The starting design is an antibody Fv set against a largely helical face of the TIR-like domain of the Thoeris protein ThsB from Cohnella. Residues are numbered sequentially along each chain, not by an antibody scheme.

Target: MKLTNQLHRHYNLYLSCAWNYNSMNKDLHDLLGAREDFRYRSIYLSPQHAVFQTNDERKIYESIRSKIKFCDAVIMLCGVYSNYSRWINKEIIACKDELNIPLIAVQRFDANRTSQVMKENADVIVNWQADEIIAAIIQHANKK

Starting design: VH: EVKLLESGPGLVAPSESLSITCTISGFSLTKRGVSWIRQPPGKGLEWLGVIYRLGRKDFNSLFKSRLSITRDNSKSQVFLEMDSLQTDDTAMYYCAKLDYGGGFKYWGQGTSVTVSS VL: EIVMTQSPKFMSTSIGDRVNITCKATQNIYEYLTWYQQKPGQSPQALIFLASKRFTGVPARFTGSGSGTDFTLTINNVKSEDLADYFCLQNDLAPLTFGSGTKLEIK

Predicted structure:
Amino acid sequence: MKLTNQLHRHYNLYLSCAWNYNSMNKDLHDLLGAREDFRYRSIYLSPQHAVFQTNDERKIYESIRSKIKFCDAVIMLCGVYSNYSRWINKEIIACKDELNIPLIAVQRFDANRTSQVMKENADVIVNWQADEIIAAIIQHANKK
Amino acid sequence: EVKLLESGPGLVAPSESLSITCTISGFSLTKRGVSWIRQPPGKGLEWLGVIYRLGRKDFNSLFKSRLSITRDNSKSQVFLEMDSLQTDDTAMYYCAKLDYGGGFKYWGQGTSVTVSS
Amino acid sequence: EIVMTQSPKFMSTSIGDRVNITCKATQNIYEYLTWYQQKPGQSPQALIFLASKRFTGVPARFTGSGSGTDFTLTINNVKSEDLADYFCLQNDLAPLTFGSGTKLEIK
């Protein structure tokens, strides 16, 4: 079965820096980790990363781009941009303008908090449900 | 090069419907969305609505009940329909291409619509 | 709906001056603000996106600053061709909303 083989594949997932807000990255790992048939590695910029302490826009972009470059998909959190919007905009550019990496947007909160920029740039927008998120990853990461 | 061109009726009688076609070239409607904006004479800009690259839509709530935005990707056309026109719907109507940052870099030249008996 | 309050409505200035035009949003829109110039009889022309980034071909004398709720377009060394209306657009949440505009005239 095509889905069964793709479930056994390991996926490299870039987690947007918005997931660092209020430890929401832990919530995502708990949600996906309950699905033992889905295997992934998370790639991200830790909150302590030097890019959050520099004003060098090129250094910030290259750090983000270098982590996204080898990922199968980028996982974005809708509706929470807080102190990370500057870096989130660079994640979107790297995905859509340079690298053509799938951008999967997750609506954990009310859909009316999903930005116009996300609605235009996301390859898919999914609800906060493990089966929807995993299906989107499999579908978009394996497109040819 | 990116181009957008609006084509509309010019003159519309009150209570009738408006249809405007935006013809695009230099990009694909599956890659970037298109927004509609109008400008009444001597006044500011009013955002009407958008059709995103994946076909989702948003509308200005003031117009939502009488607006429709559709597209034909194979013909590179986006359509604005507006019902029940009144004289205060007189305006220049623009279509504009969405950019990755959400603003509109490329606009059409606009088409003038006058609502008059 | 996010309301954009733009000021001033009207400004008269001299060639070589520095001009500031402000937009204030009723809620946090982060950097999702775009500035436009509209010369008489023309469609709007994009100047600044994401609050501070110039579109390609826009002269360096146009700068954008601010984030959150308070945004400024600065025109340094005003030139005669800068005679125009200026508008901000919030592009964070639909419905997208424009500022009411600033008419800039050159003495």
């Amino acid at each position: 079965m095509k889905l069964t083989n793709q479930l056994h594949r390991h996926y490299n997932l870039y987690l947007s820096c918005a997931w660092n807000y209020n430890s929401m990255n832990k919530d995502l790992h708990d949600l996906l980790g309950a699905r033992e048939d889905f295997r992934y590695r998370s790639i991200y910029l830790s909150p302590q990363h030097a890019v959050f302490q520099t004003n060098d826009e090129r250094k910030i972009y290259e750090s983000i781009r270098s982590k996204i470059k080898f990922c199968d998909a980028v996982i974005m959190l809708c509706g929470v941009y807080s102190n990370y919007s500057r870096w989130i905009n660079k994640e979107i550019i790297a995905c859509k303008d340079e690298l053509n990496i799938p951008l999967i947007a997750v609506q954990r909160f009310d859909a009316n908090r999903t930005s116009q920029v996300m609605k235009e740039n996301a390859d898919v927008i999914v609800n906060w449900q493990a089966d929807e998120i995993i299906a989107a990853i499999i579908q978009h990461a394996n497109k040819k | 090069e990116v181009k957008l061109l609006e084509s509309g009726p010019g003159l519309v009688a009150p209570s009738e419907s408006l249809s405007i076609t935006c013809t695009i070239s230099g990009f694909s409607l599956t890659k970037r969305g298109v927004s509609w904006i109008r400008q009444p004479p001597g006044k500011g800009l009013e955002w009407l609505g958008v059709i995103y690259r994946l076909g989702r839509k948003d509308f200005n709530s003031l117009f939502k009940s009488r607006l429709s935005i559709t597209r034909d990707n194979s013909k590179s056309q986006v359509f604005l329909e507006m019902d029940s026109l009144q004289t205060d719907d007189t305006a220049m109507y623009y279509c504009a291409k969405l950019d990755y940052g959400g603003g509109f870099k490329y606009w059409g030249q606009g088409t003038s619509v006058t609502v008059s008996s | 709906e996010i309301v954009m309050t733009q000021s001033p409505k009207f400004m008269s200035t001299s060639i070589g001056d520095r001009v500031n035009i402000t937009c204030k949003a009723t809620q946090n829109i982060y950097e999702y603000l775009t500035w436009y110039q509209q010369k008489p009889g023309q469609s709007p022309q994009a100047l600044i996106f994401l609050a501070s980034k110039r579109f390609t071909g826009v002269p360096a004398r146009f700068t954008g600053s601010g984030s959150g709720t308070d945004f400024t377009l600065t025109i340094n060394n005003v030139k005669s061709e800068d005679l125009a209306d200026y508008f901000c657009l919030q592009n964070d949440l639909a419905p997208l909303t424009f500022g009411s505009g600033t008419k800039l005239e050159i003495k």

VH gathers around target E120, which meets R32, G33, Y52, R53 and L98, while VH Y100 rests on target I93. VL covers the neighboring surface, from target Y81 to N89 and from R113 to V117. All structures and binding effects described here come from computation, not experiment. The baseline is the best design so far, and each variant is made from it and compared with it.

The first variant combines VH R32L with VL Y32A/D92E/L96F. VH R32 forms a salt bridge with target E120, VL Y32 lies against target N89 and V117, and VL D92 and L96 both contact target Q116. After these substitutions, the binder is predicted to bind far more loosely. No reliable pose emerges, so the loss cannot be traced to any one contact.

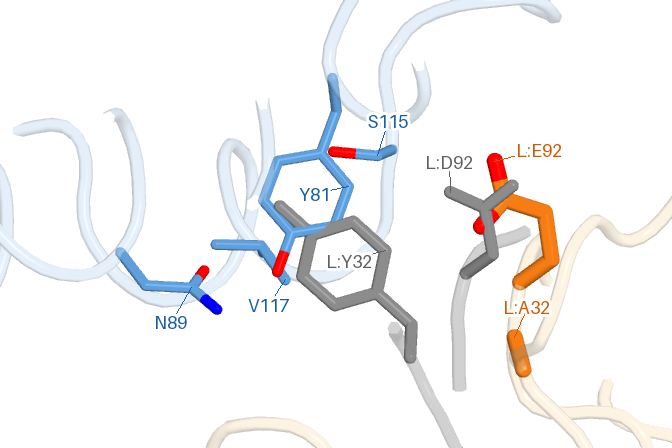
VL D92E and Y32A near target Y81, N89, S115 and V117, with old side chains in gray, new ones in orange and target residues in blue. Throughout, dashed lines are the polar contacts of just the one model drawn; the description keeps to bonds found in a majority of the models.

VL D92N removes the charge from a residue whose backbone hydrogen-bonds to the backbone of target Q116. Our model estimates that binding is about unchanged, and the baseline stays. Asparagine keeps the same bond, which presumably has no need of the acidic side chain.

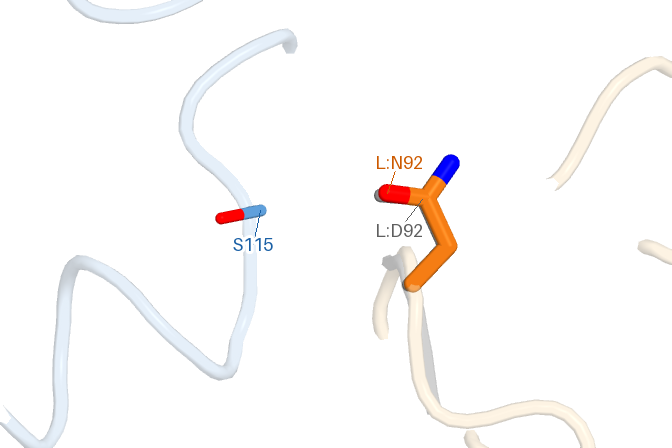
VL D92N beside target S115.

Consider VL L96F alone, replacing a leucine that packs against target Q116. It is predicted to worsen binding greatly. The phenylalanine still touches Q116, but the pose shifts, and VH R53 trades its hydrogen bonds to the backbone of target E120 and N121 for other contacts. The ring is probably too bulky here, and it may also have hurt the first variant.

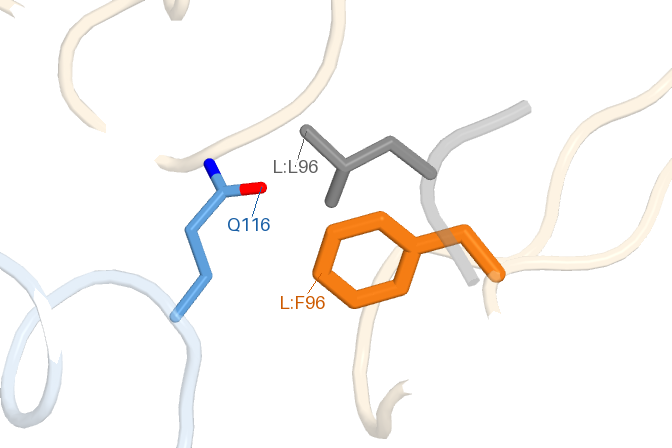
VL L96F beside target Q116.

VH R32Y with VL K53D gives up the arginine's bonds to target E120 and N121 and reverses a positive charge that sits close to target K90. When the pair is modeled, the complex is stabilized, and this becomes the baseline. VH Y32 only grazes target D97 and E120, but VL D53 forms a salt bridge with target R86, and VL S52 gains a hydrogen bond to the same arginine. Exchanging repulsion for attraction is a plausible cause, although the substitutions are not separated here.

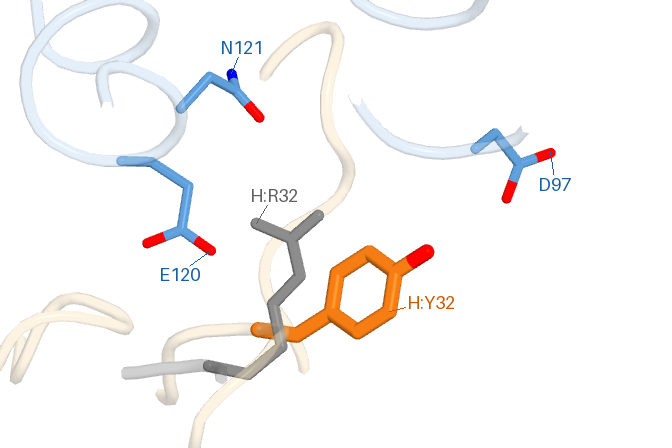
VH R32Y with target D97, E120 and N121.

In VL Q27W/F49N/D53W/L93I, the old Q27 and F49 make only glancing contact, D53 pairs with target R86, and L93 lies against target R113. After these substitutions, the binder is expected to bind much more loosely. VL I93 keeps the R113 contact and W53 finds target K90 and I93, while W27 and N49 hold nothing steadily. The salt bridge and the VL S52 hydrogen bond to R86 are gone, and the new packing apparently does not compensate.

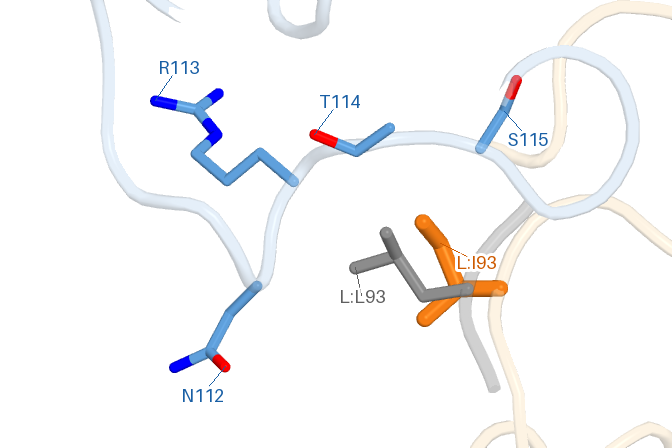
VL L93I with target N112, R113, T114 and S115.

Another variant joins VH Y52L/G101L to VL F49Y/D53M. VH Y52 spans target Q116, K119 and E120, the VH G101 backbone bonds to target N89, VL F49 brushes N89, and VL D53 holds target R86. Our model estimates that binding is sharply diminished. VH L101 packs against target N89, I92, I93 and V117, but VH L52 misses Q116, VH R53 loses some of its hold on E120, and neither new VL residue makes lasting contact. Several losses could contribute, again including the R86 salt bridge.

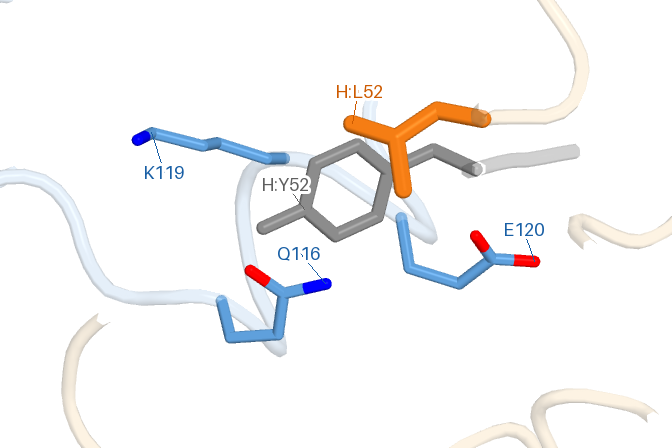
VH Y52L with target Q116, K119 and E120.

Consider VL D53N, which swaps the partner of target R86 for a neutral residue of nearly the same shape. It is predicted to worsen binding. Asparagine makes no stable contact, and the VL S52 hydrogen bond to R86 disappears too. This single substitution suggests that the negative charge itself matters.

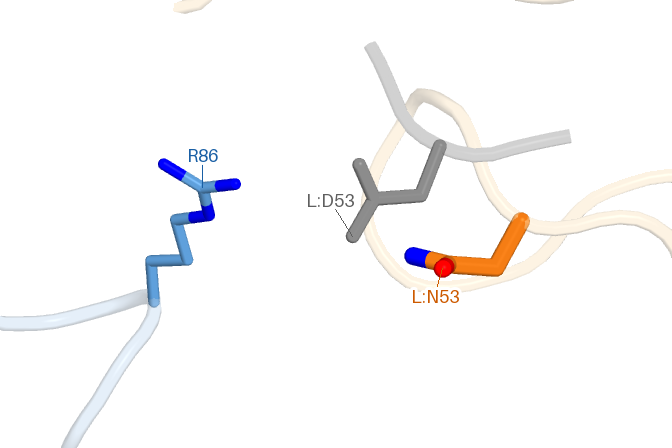
VL D53N beside target R86.

VH Y52N/R53M alters adjacent residues in CDR-H2. VH Y52 covers target Q116, K119 and E120, while VH R53 bonds to the target backbone from E120 to A122 and pairs with D123, at the price of sitting near target K96. When this variant is modeled, the complex is strongly destabilized. It has no dependable pose, so the contacts offer no explanation.

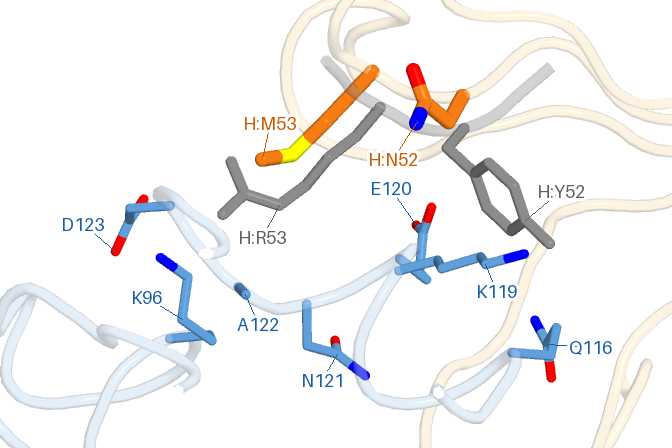
VH Y52N/R53M, laid onto the baseline pose, with target K96, Q116 and K119 through D123.

VH Y100R replaces a tyrosine that lies across target I92, I93 and D97 and bonds to target N121 through its backbone. After this substitution, the binder is predicted to bind tighter, and it becomes the baseline. Arginine keeps those contacts, extends to K96, and adds a salt bridge with D97 and a side-chain hydrogen bond to N121. VH Y32 now bonds to D97 as well. Arginine likely suits this mixed surface because its long stem covers the isoleucines while its charged tip meets polar partners.

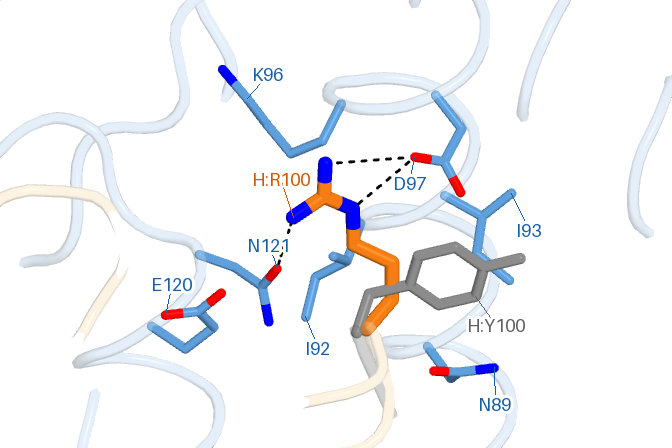
VH Y100R with target I92, I93, K96, D97 and N121.

VH R100N puts a short, neutral side chain in place of the arginine that packs on target I92 and I93 and pairs with D97. Our model estimates that binding drops steeply. Only the backbone hydrogen bond to target N121 survives at this position. Asparagine seems too short to supply either the packing of tyrosine and arginine or arginine's polar contacts.

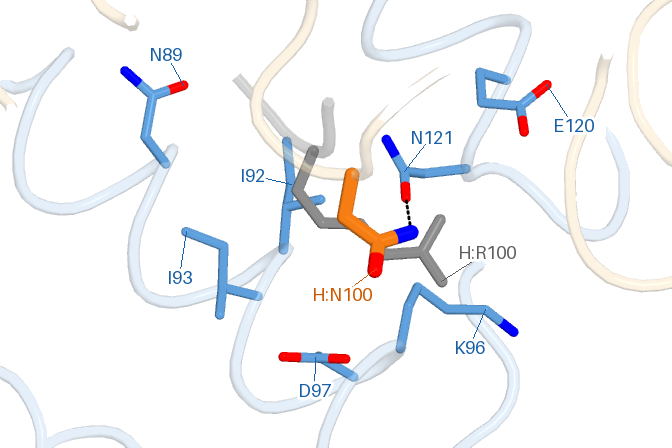
VH R100N with target I92, I93, K96, D97 and N121.

Consider VH R56F with VL L50D/D53G/D92N. VH R56 bonds to the backbone of target K119, VL L50 rests on target S85 and N89, VL D53 pairs with target R86, and VL D92 bonds to the target Q116 backbone. The combination is predicted to worsen binding greatly. The Fv takes a different pose, with VH F56 against target Y61, N89, K90 and I93, and VL N92 near target R65 and K69. Since VL D92N was tolerated alone earlier, the other substitutions are likelier causes.

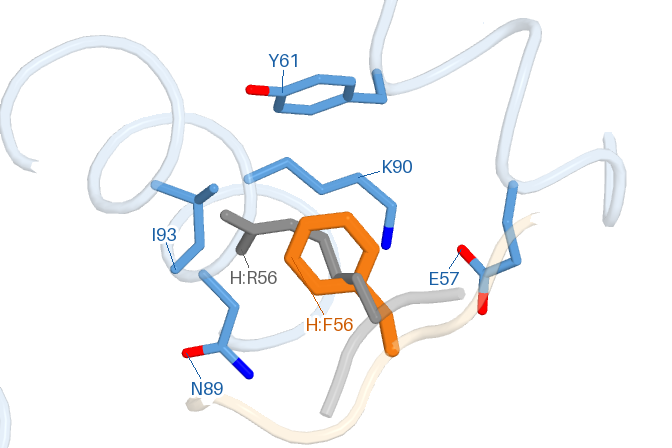
VH R56F, with the old binder laid onto the new pose, near target E57, Y61, N89, K90 and I93.

VH Y52D/R53F/L98G with VL D92Y changes residues around target E120, which all three old VH side chains touch. VH R53 also pairs with target D123 and lies near K96, and VL D92 bonds to the target Q116 backbone. When this variant is modeled, the complex is stabilized, making it the baseline. VH F53 packs against target K96 and E120 through D123, while VH D52 and V50 touch E120 and G98 makes no steady contact. VL Y92 keeps the backbone bond and adds packing on target Y81 and S115. Broader aromatic contact and relief of the repulsion with K96 may outweigh the lost polar bonds, including the salt bridge from VH D58 to target K119, but no single substitution can be credited.

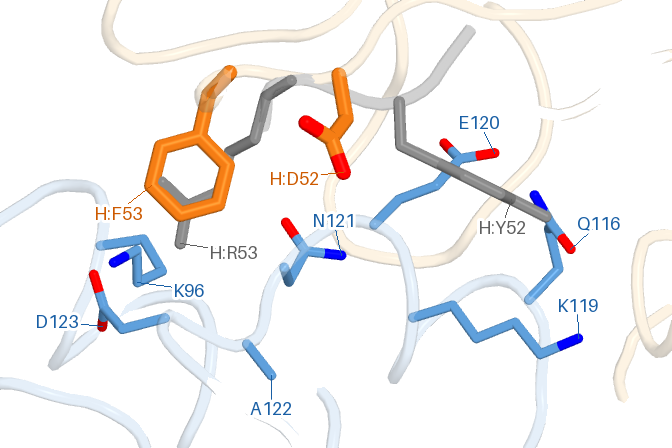
VH Y52D/R53F with target K96, Q116 and K119 through D123.

In VH K31F/F53K/R100L with VL Y30L, the old VH K31 is peripheral, F53 covers target K96 and E120 through D123, R100 pairs with target D97, and VL Y30 rests on target Y81 and S82. After these substitutions, the binder is expected to bind far more loosely. VH F31 remains peripheral, and K53 pairs with D123 but packs less and puts a positive charge back beside K96. VH L100 loses the salt bridge and the target isoleucines, and VL L30 keeps only Y81. The damage is probably shared.

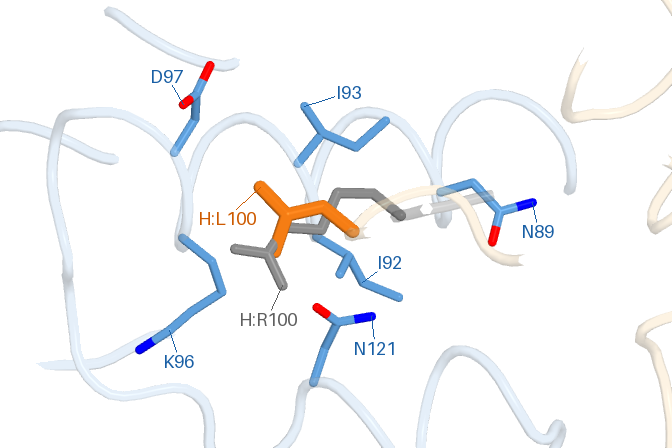
VH R100L with target I92, I93, K96, D97 and N121.

VH F53D/R56Q/D58N with VL L50F replaces the ring lying over target E120 through D123, the arginine bonded to the target K119 and A122 backbone, an aspartate that skims target Q116, and a leucine against target R86 and N89. Our model estimates that binding is greatly diminished. No trustworthy pose results. An aspartate near E120 and D123 could be repelled, but its effect is not isolated.

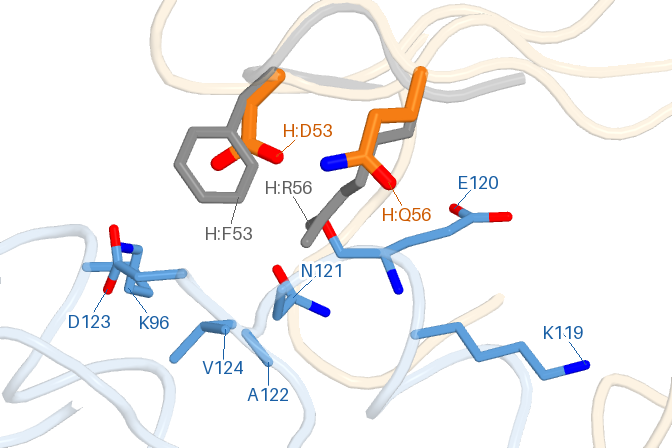
VH F53D/R56Q, laid onto the baseline pose, with target K96 and K119 through V124.

The best design overall carries VH R32Y/Y52D/R53F/L98G/Y100R and VL K53D/D92Y. It is predicted to bind far better than the start, with a confidently modeled interface.

Final design: VH: EVKLLESGPGLVAPSESLSITCTISGFSLTKYGVSWIRQPPGKGLEWLGVIDFLGRKDFNSLFKSRLSITRDNSKSQVFLEMDSLQTDDTAMYYCAKGDRGGGFKYWGQGTSVTVSS VL: EIVMTQSPKFMSTSIGDRVNITCKATQNIYEYLTWYQQKPGQSPQALIFLASDRFTGVPARFTGSGSGTDFTLTINNVKSEDLADYFCLQNYLAPLTFGSGTKLEIK

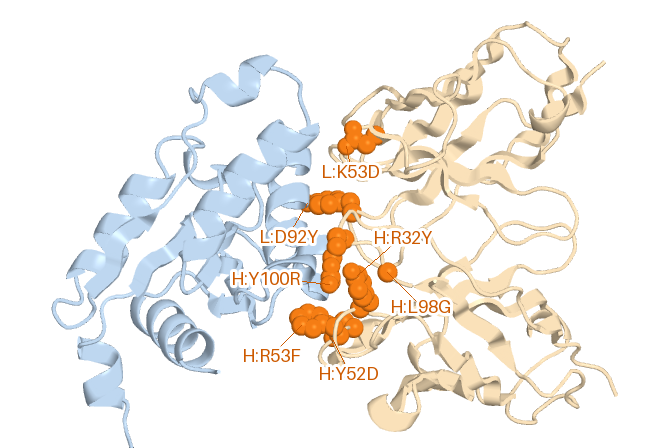
The whole final complex, with the target in pale blue, the binder in pale orange and side chains that differ from the start as orange spheres.

The predictions most clearly favor an arginine at VH 100, covering target I92 and I93 and pairing with D97, and an aspartate at VL 53 facing target R86. Single substitutions support both. With evidence only from combinations, they also favor a phenylalanine at VH 53 over target K96 and E120 through D123, a tyrosine at VH 32 bonding to target D97, and a tyrosine at VL 92 against target Y81 and S115, with its backbone bond to Q116 intact. They argue against a short side chain at VH 100, removing the charge at VL 53, and enlarging VL L96 to phenylalanine beside target Q116. Added hydrophobic contact does not rescue any variant that gives up the salt bridge to target R86.